Engineer: What chemical problem does this site pose?

Analyst: The target is an LpdD-like chaperone-like domain-containing protein from Eubacteriales, and the site is a patchwork. One edge strand offers backbone along D2 to K6, with acidic D2 and E4 among greasy L3 and V5. Beside it, a helix brings small A120, basic K122 and K123, and M124, then runs into a loop at G125. A binder must satisfy exposed backbone, cover modest greasy patches and manage charges of both signs.

Engineer: Here are the sequences; the binder is a nanobody, numbered sequentially along the chain.
Target: MDLEVKVGSAPCAVRLILTTTQGRGLCGFLTGGEAHVGGVAYAVPRPKSSGEGLIADLSTICGPGHKDVYAAQTVAKQLCLATNETVCICAGLHLDHASQAQIKEMMDNCTQAAQQAAEAYKKMGGQ
Starting binder, the first template: QVQLQESGGGLVQAGGSLRLSCAASGSTLSDYMVGWYRQAPGKEREQVAGILTDGTTIYADSVKGRFTISRDNDTVYLQMNSLKPEDTAVYYCAATPRDELLLEENVAYWGQGTQVTVSS

Structure prediction before any mutation:
């Protein structure tokens, strides 16, 4: 089963395609502007040693653009904590001559996309 | 009470395209998640696509990249491209209340079904 979430409007729209495995992890491609493979994040859920809640153990692979790996880890962590599943996100976000305001808008849209994907996954009977 | 009517089924050659429509009467679909299910002879009914109230779409692996679900108010569409003989089935529109899980047992309203036949 695949999910597709779109958030925002041109030029700052983002798209998250997420493949589910019925409790054995989530794998996604997060894009905005010119889609590419820019960065990868892998998040593994673990109970906090303090006894309450979850922590996401993150690993990342950086491509040429550091913002892509930051987007990937933000979304991977958010989905991991929301679903209690291992999450892998590849991100590629590129907008020619992006302003700081446009970069912030794309990142906010990524966070919203993760939120919508987590809620959709829950409705599909996921955890 | 909602009544669902599918249309757009028929016979098509492999590689062809069809567009199914699901029209609601009696009430709107705005409070429903809408799905397309299909059942081939001798097989269990399976969900092929769904659209949630926030516009998020869901696809089965068997139709990913070939089928596109969309919504226009009280009409839901399934664009089916690159059709294969394995897509031959009766296709059902299904409405599930937005606050339920998107599971076949939670479907509140079913359409009567439309036949899709893909010849080789």
């Amino acid at each position: 089963m695949d999910l597709e979430v779109k958030v925002g409007s041109a030029p700052c729209a983002v798209r998250l395609i997420l493949t589910t495995t019925q409790g054995r992890g989530l794998c996604g491609f997060l894009t905005g502007g010119e889609a590419h493979v820019g960065g990868v994040a892998y998040a593994v859920p673990r109970p906090k040693s303090s006894g309450e809640g979850l922590i996401a153990d993150l690993s990342t692979i950086c491509g040429p653009g550091h913002k892509d790996v930051y987007a990937a880890q933000t979304v991977a962590k958010q989905l991991c904590l929301a679903t209690n599943e291992t999450v892998c996100i590849c991100a590629g976000l590129h907008l020619d001559h992006a302003s700081q305001a446009q970069i912030k808008e794309m990142m906010d849209n990524c966070t919203q996309a993760a939120q919508q994907a987590a809620e959709a996954y829950k409705k599909m009977g996921g955890q | 009470q909602v009544q669902l009517q599918e249309s757009g089924g028929g016979l098509v050659q492999a590689g062809g395209s069809l567009r199914l429509s699901c029209a609601a009467s009696g009430s709107t679909l705005s409070d429903y998640m809408v799905g397309w299910y299909r059942q081939a002879p001798g097989k269990e009914r399976e969900q092929v696509a769904g659209i949630l109230t926030d516009g998020t779409t869901i696809y089965a692996d068997s139709v990913k990249g070939r089928f596109t679900i969309s919504r226009d108010n009280d009409t839901v569409y399934l664009q089916m491209n690159s059709l294969k003989p394995e897509d031959t089935a009766v296709y059902y529109c299904a409405a599930t209340p937005r606050d339920e899980l998107l599971l076949e047992e939670n479907v509140a309203y079913w359409g009567q079904g439309t036949q899709v036949t893909v010849s080789s």

Analyst: Structures and binding outcomes here all come from a structure prediction model; none is a laboratory measurement.

Engineer: The first candidate carries T56F and T57V, both in CDR2. In the template, the binder's T56 packs against target V5, while T57 pairs backbone to backbone with target E4. How would it fare against the template?

Analyst: Likely far worse, by prediction, so the template stays. Neither F56 nor V57 has a trustworthy placement. Bulky F56 may be too large beside V5, but the two replacements came together and neither can be blamed alone.

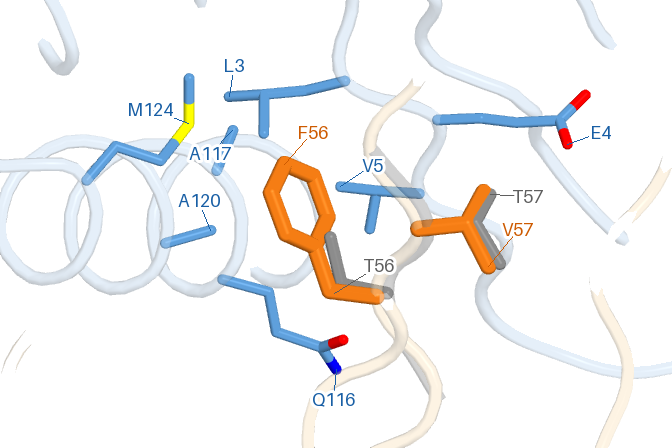
Close-up of T56F and T57V laid onto the earlier design's pose, with old side chains gray, new ones orange and target residues such as E4, V5 and A120 blue. Throughout, dashed lines are the polar contacts of just the one model drawn; some don't hold up in repeat predictions, and the text doesn't count them.

Engineer: Next come G55N and I58L in CDR2, with L101K in CDR3. G55 has no steady target contact, I58 packs on target M1, L3 and M124, and L101 packs on target K123. Do these weaken or strengthen the grip?

Analyst: They strengthen it greatly, by prediction, and all three carry forward into the template. L58 keeps the same three greasy neighbors, N55 still has no steady contact, and K101 only grazes target K122, K123 and G125. These contacts don't explain so large a gain, least of all a lysine near two lysines, and the trio can't be separated.

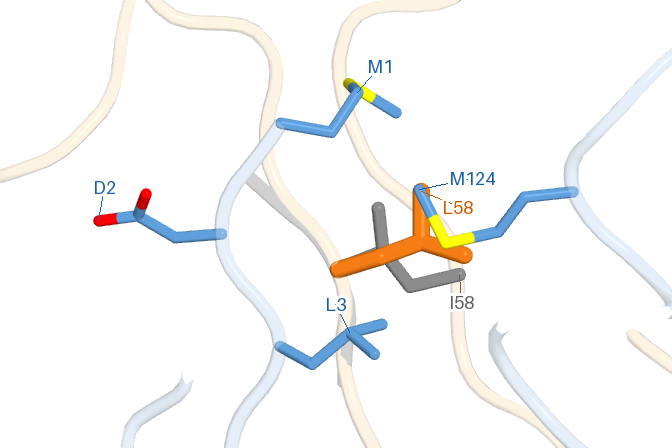
Close-up of I58L beside target M1, D2, L3 and M124.

Engineer: Now L52E and T57S, both in CDR2. L52 packs on target A120; T57 holds its backbone pairing with E4. Would this candidate outcompete the template?

Analyst: No, plausibly it would lose badly, according to the prediction, and the template is kept. S57 preserves the pairing, and E52 even gains a modelled salt bridge with target K123 while still packing on A120. Perhaps burying a charge beside small, nonpolar A120 costs more than the salt bridge returns, though the pair leaves that unproven.

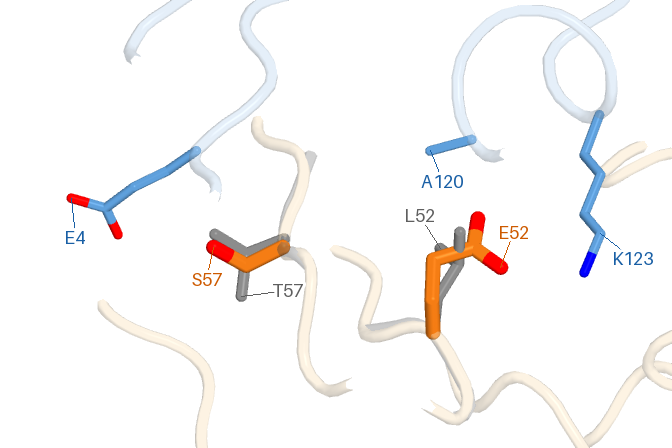
Close-up of L52E and T57S with target E4, A120 and K123.

Engineer: R98K, in CDR3, is a single replacement. R98 uses its backbone to hydrogen-bond target K123. Is it expected to raise or lower binding?

Analyst: Neither; predicted binding is about unchanged, and the template keeps R98. K98 makes the same backbone bond. Both side chains are long and positively charged, which probably explains the tie.

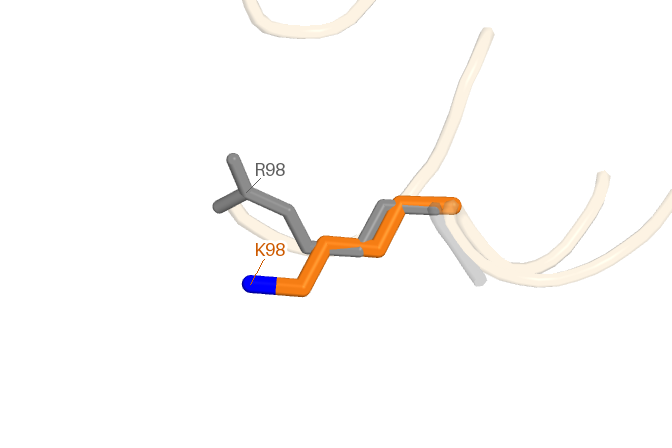
Close-up of R98K, where no target residue is close enough to be drawn.

Engineer: What about K101G? The template's K101 lightly touches target K122, K123 and G125. How would the candidate fare?

Analyst: Likely far worse, by prediction, so K101 stays. The model finds no reliable placement for G101. Glycine removes the whole side chain and makes the loop more flexible, a plausible reason for the loss.

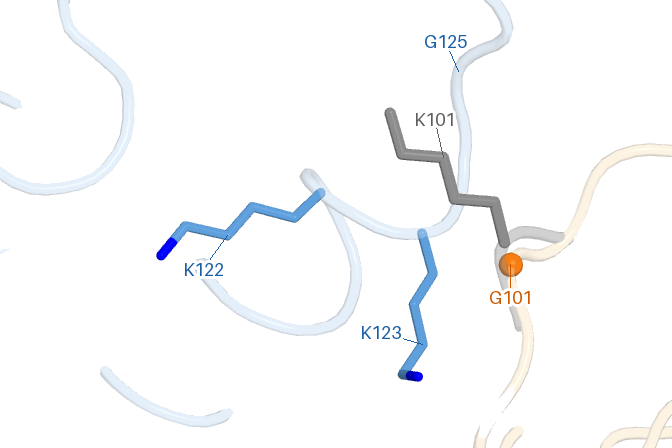
Close-up of K101G laid onto the earlier design's pose, near target K122, K123 and G125.

Engineer: One position along CDR3, L102E. L102 pairs backbone to backbone with target K123. Does the replacement weaken or strengthen the grip?

Analyst: It weakens it severely, by prediction, and L102 remains. E102 has no dependable modelled position, so the pairing can't be counted on. A negative charge near K123 might look attractive, but here it doesn't rescue the candidate; losing leucine's greasy character may matter.

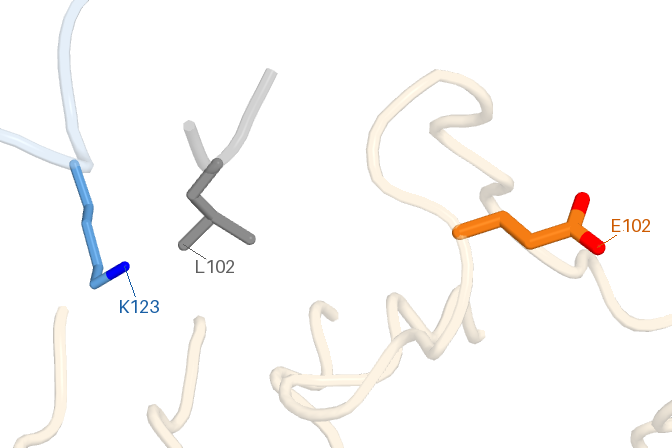
Close-up of L102E laid onto the earlier design's pose, with target K123.

Engineer: L103I, also in CDR3: L103 makes only slight contact with target M124. Would this candidate outcompete the template?

Analyst: Plausibly not; the two are predicted to be evenly matched, and L103 stays. I103 brushes G125 instead of M124. The side chains are equally greasy and similar in size, and the contact is marginal either way.

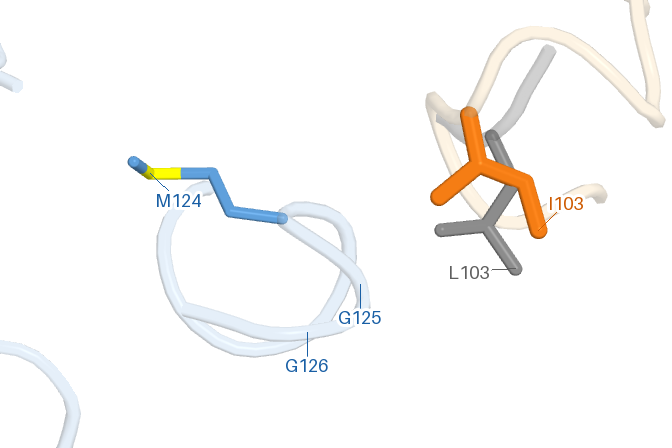
Close-up of L103I near target M124, G125 and G126.

Engineer: Next, L58F in CDR2 with R98Y in CDR3. L58 packs on target M1, L3 and M124, and R98 makes its backbone bond to K123. Would binding be expected to rise or fall?

Analyst: Fall, most likely, and by a lot in the prediction; the template holds. Y98 keeps the backbone bond, but F58 touches only M1 and M124, and the whole modelled pose shifts. A rigid aromatic ring may suit that pocket less well than leucine, yet Y98 could share the blame.

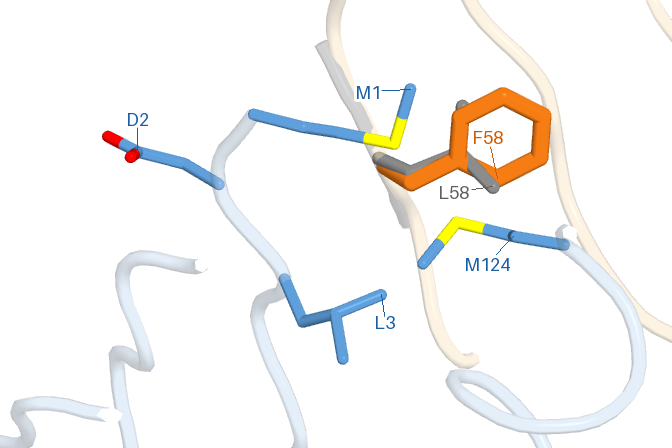
Close-up of L58F with target M1, D2, L3 and M124.

Engineer: A triple: D54N and T57I in CDR2, L103P in CDR3. D54 packs on target Q116, T57 pairs with E4 through backbone, and L103 grazes M124. How does it compare with the template?

Analyst: Likely far worse, by prediction, so none is adopted. All three new residues lack a credible placement. Proline could stiffen the loop in an unhelpful shape, but nothing here isolates it from the other two.

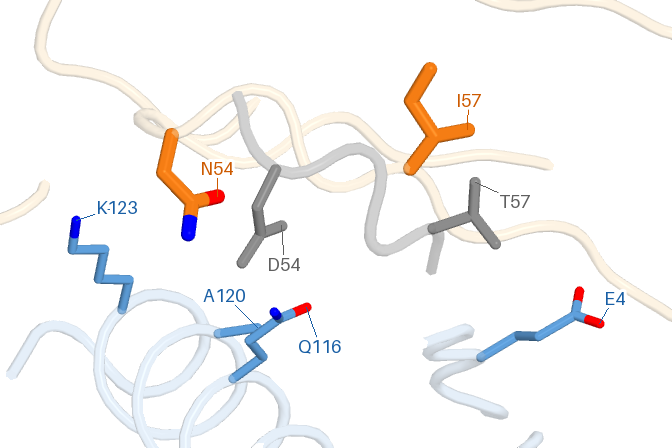
Close-up of D54N and T57I with target E4, Q116, A120 and K123.

Engineer: M33D moves to CDR1, where M33 packs on target K123. Is the grip weakened or strengthened?

Analyst: Neither; it is predicted to be essentially unchanged, and M33 stays. D33 forms a modelled salt bridge with K123. Gaining charge attraction while giving up methionine's greasy contact may roughly balance.

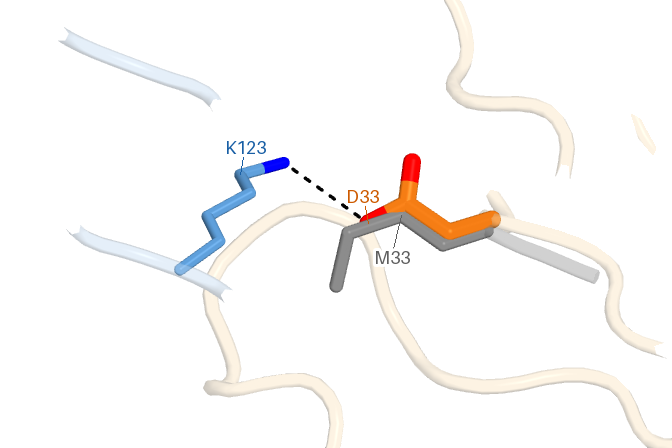
Close-up of M33D with target K123.

Engineer: Then T56V in CDR2, on its own. T56 packs on target V5. Would the candidate outcompete the template?

Analyst: Yes, plausibly it would; binding is predicted to be better, and V56 joins the template. V56 still packs on V5, and its greasier side chain likely suits that neighbor. Elsewhere, N55 gains backbone pairing with target K6 and K101 reaches G126 and the backbone of Q127, while D54 loses its packing on Q116.

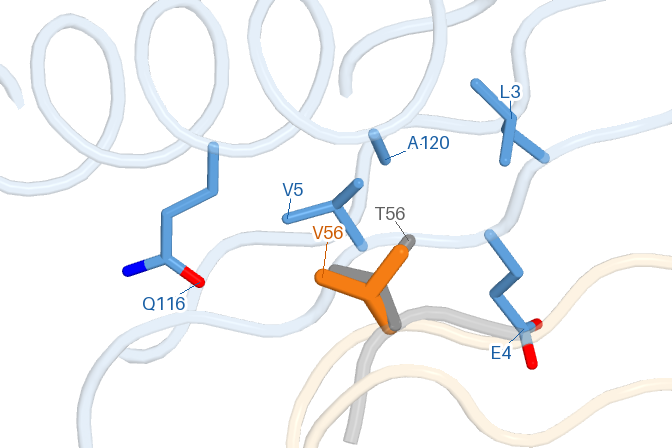
Close-up of T56V with target L3, E4, V5, Q116 and A120.

Engineer: On that template, T57S returns, now with R98K. T57 pairs with E4, and R98 bonds to K123, both through backbone. Is binding expected to go up or down?

Analyst: Up, most likely, to a plainly better prediction, and both replacements carry forward. S57 and K98 keep those bonds, while K101 loses its contacts with G126 and Q127. The contacts therefore don't explain the gain. R98K alone was level on an earlier template, which hints at S57 without proving it.

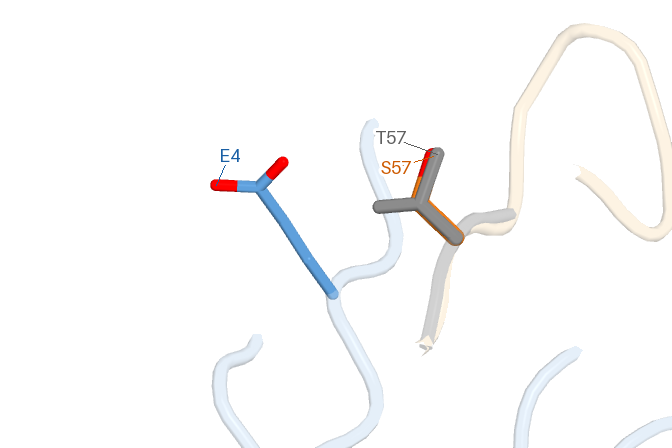
Close-up of T57S with target E4.

Engineer: D99E, in CDR3: D99 touches target K123 only lightly. How would it fare?

Analyst: Likely on par with the template, by prediction, so D99 stays. E99 makes the same faint contact. The charge is unchanged, and the added length seems to bring nothing.

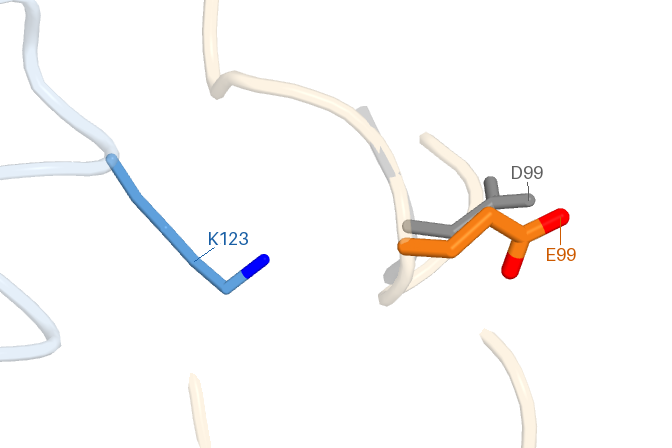
Close-up of D99E with target K123.

Engineer: Now L52Y in CDR2 with K98Y in CDR3. L52 packs on target A120; K98 holds its backbone bond to K123. Weaker or stronger?

Analyst: Weaker, by prediction, so both are dropped. Y52 spreads over E119, A120 and K123, and Y98 keeps the backbone bond, but the binder's M33 loses its packing on K123. The larger ring at 52 may crowd this area; the pair leaves the cause open.

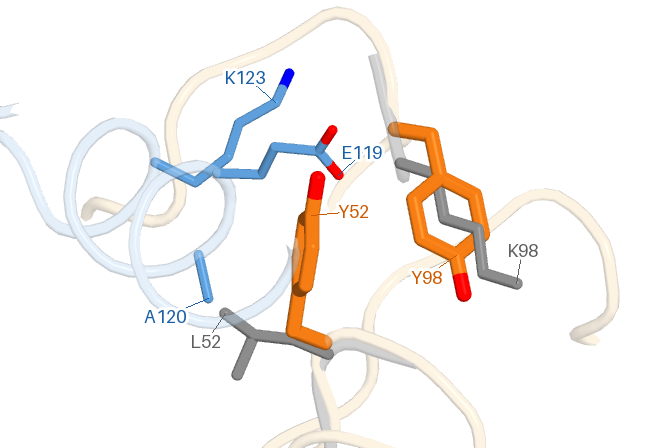
Close-up of L52Y and K98Y with target E119, A120 and K123.

Engineer: K101N revisits CDR3. K101 now lightly touches target K122, K123, G125 and Q127. Would this candidate outcompete the template?

Analyst: Plausibly not; they look evenly matched in the prediction, and K101 is kept. N101 still grazes K122 and K123, though M33's packing on K123 disappears. A shorter polar side chain appears sufficient here.

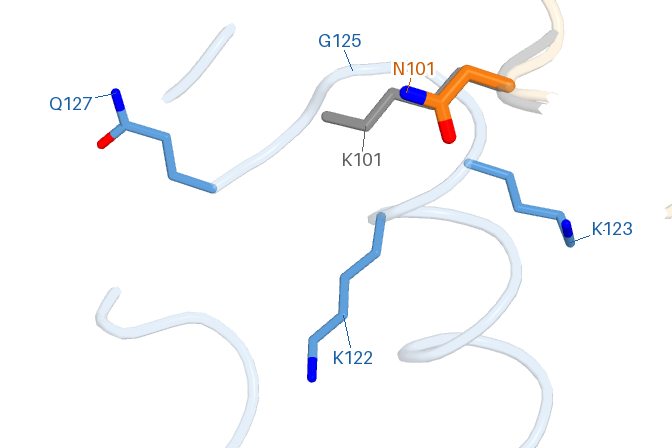
Close-up of K101N with target K122, K123, G125 and Q127.

Engineer: And N55G with S57T, both in CDR2? N55 pairs through backbone with target K6 and hydrogen-bonds Q116; S57 pairs through backbone with E4. Would binding rise or fall?

Analyst: Fall, most likely, to a worse predicted result, so N55 and S57 stay. T57 keeps its pairing, but G55 has no steady contact. V56 gains Q116 and A120, and L58 gains L3, without making up the difference. Losing asparagine's polar contacts is a likely reason, though S57T came along too.

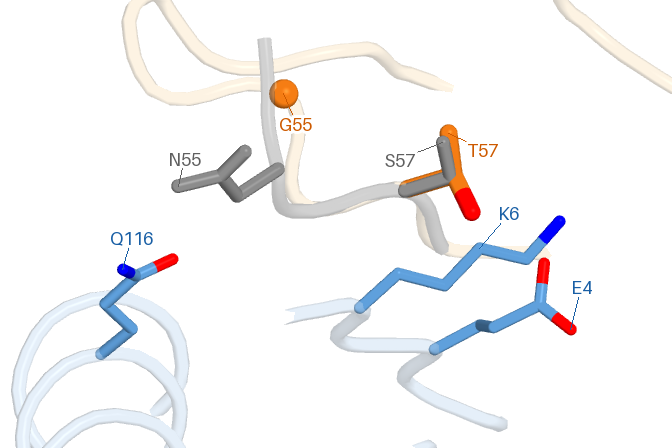
Close-up of N55G and S57T with target E4, K6 and Q116.

Engineer: Which design stands as the overall best?

Analyst: The template carrying G55N, T56V, T57S, I58L, R98K and L101K. It is predicted to bind far better than the starting binder, with a confidently modelled interface.
Best design: QVQLQESGGGLVQAGGSLRLSCAASGSTLSDYMVGWYRQAPGKEREQVAGILTDNVSLYADSVKGRFTISRDNDTVYLQMNSLKPEDTAVYYCAATPKDEKLLEENVAYWGQGTQVTVSS

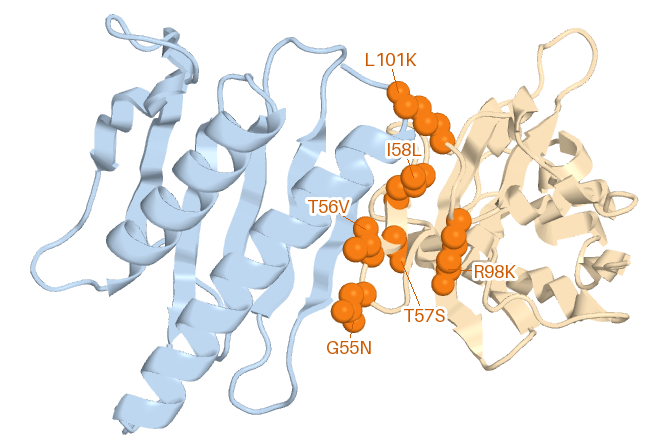
The whole final complex, target pale blue and binder pale orange, with side chains that differ from the start as orange spheres.

Engineer: So what does this target want from a binder?

Analyst: The predictions favor a CDR2 that lies along the target's D2 to K6 strand. Asparagine suits 55, and compact, greasy valine suits 56, beside V5. Serine or threonine at 57 keeps the pairing with E4; valine and isoleucine there appear only in losing combinations. Leucine suits 58, near M1 and M124, while phenylalanine lost in company. At 52, leucine fits against A120; glutamate and tyrosine each lost, also in company.

In CDR3, keep leucine at 102 and avoid glutamate. At 101, lysine or asparagine serves, but glycine doesn't. Lysine or arginine works at 98, whereas tyrosine appears only in losing pairs. Positions 33, 99 and 103 tolerate the single replacements tried, though proline at 103 sits in a losing triple.

Y59, D61 and K64 were never varied. In the model, Y59 pairs with D2 through backbone, K64 forms a salt bridge with D2, and D61's side chain bonds to M1's backbone despite lying near acidic D2. Preserving them is the cautious choice. Above all, an added salt bridge or a wider contact isn't enough by itself: E52 and Y52 gained such contacts, and their candidates still lost.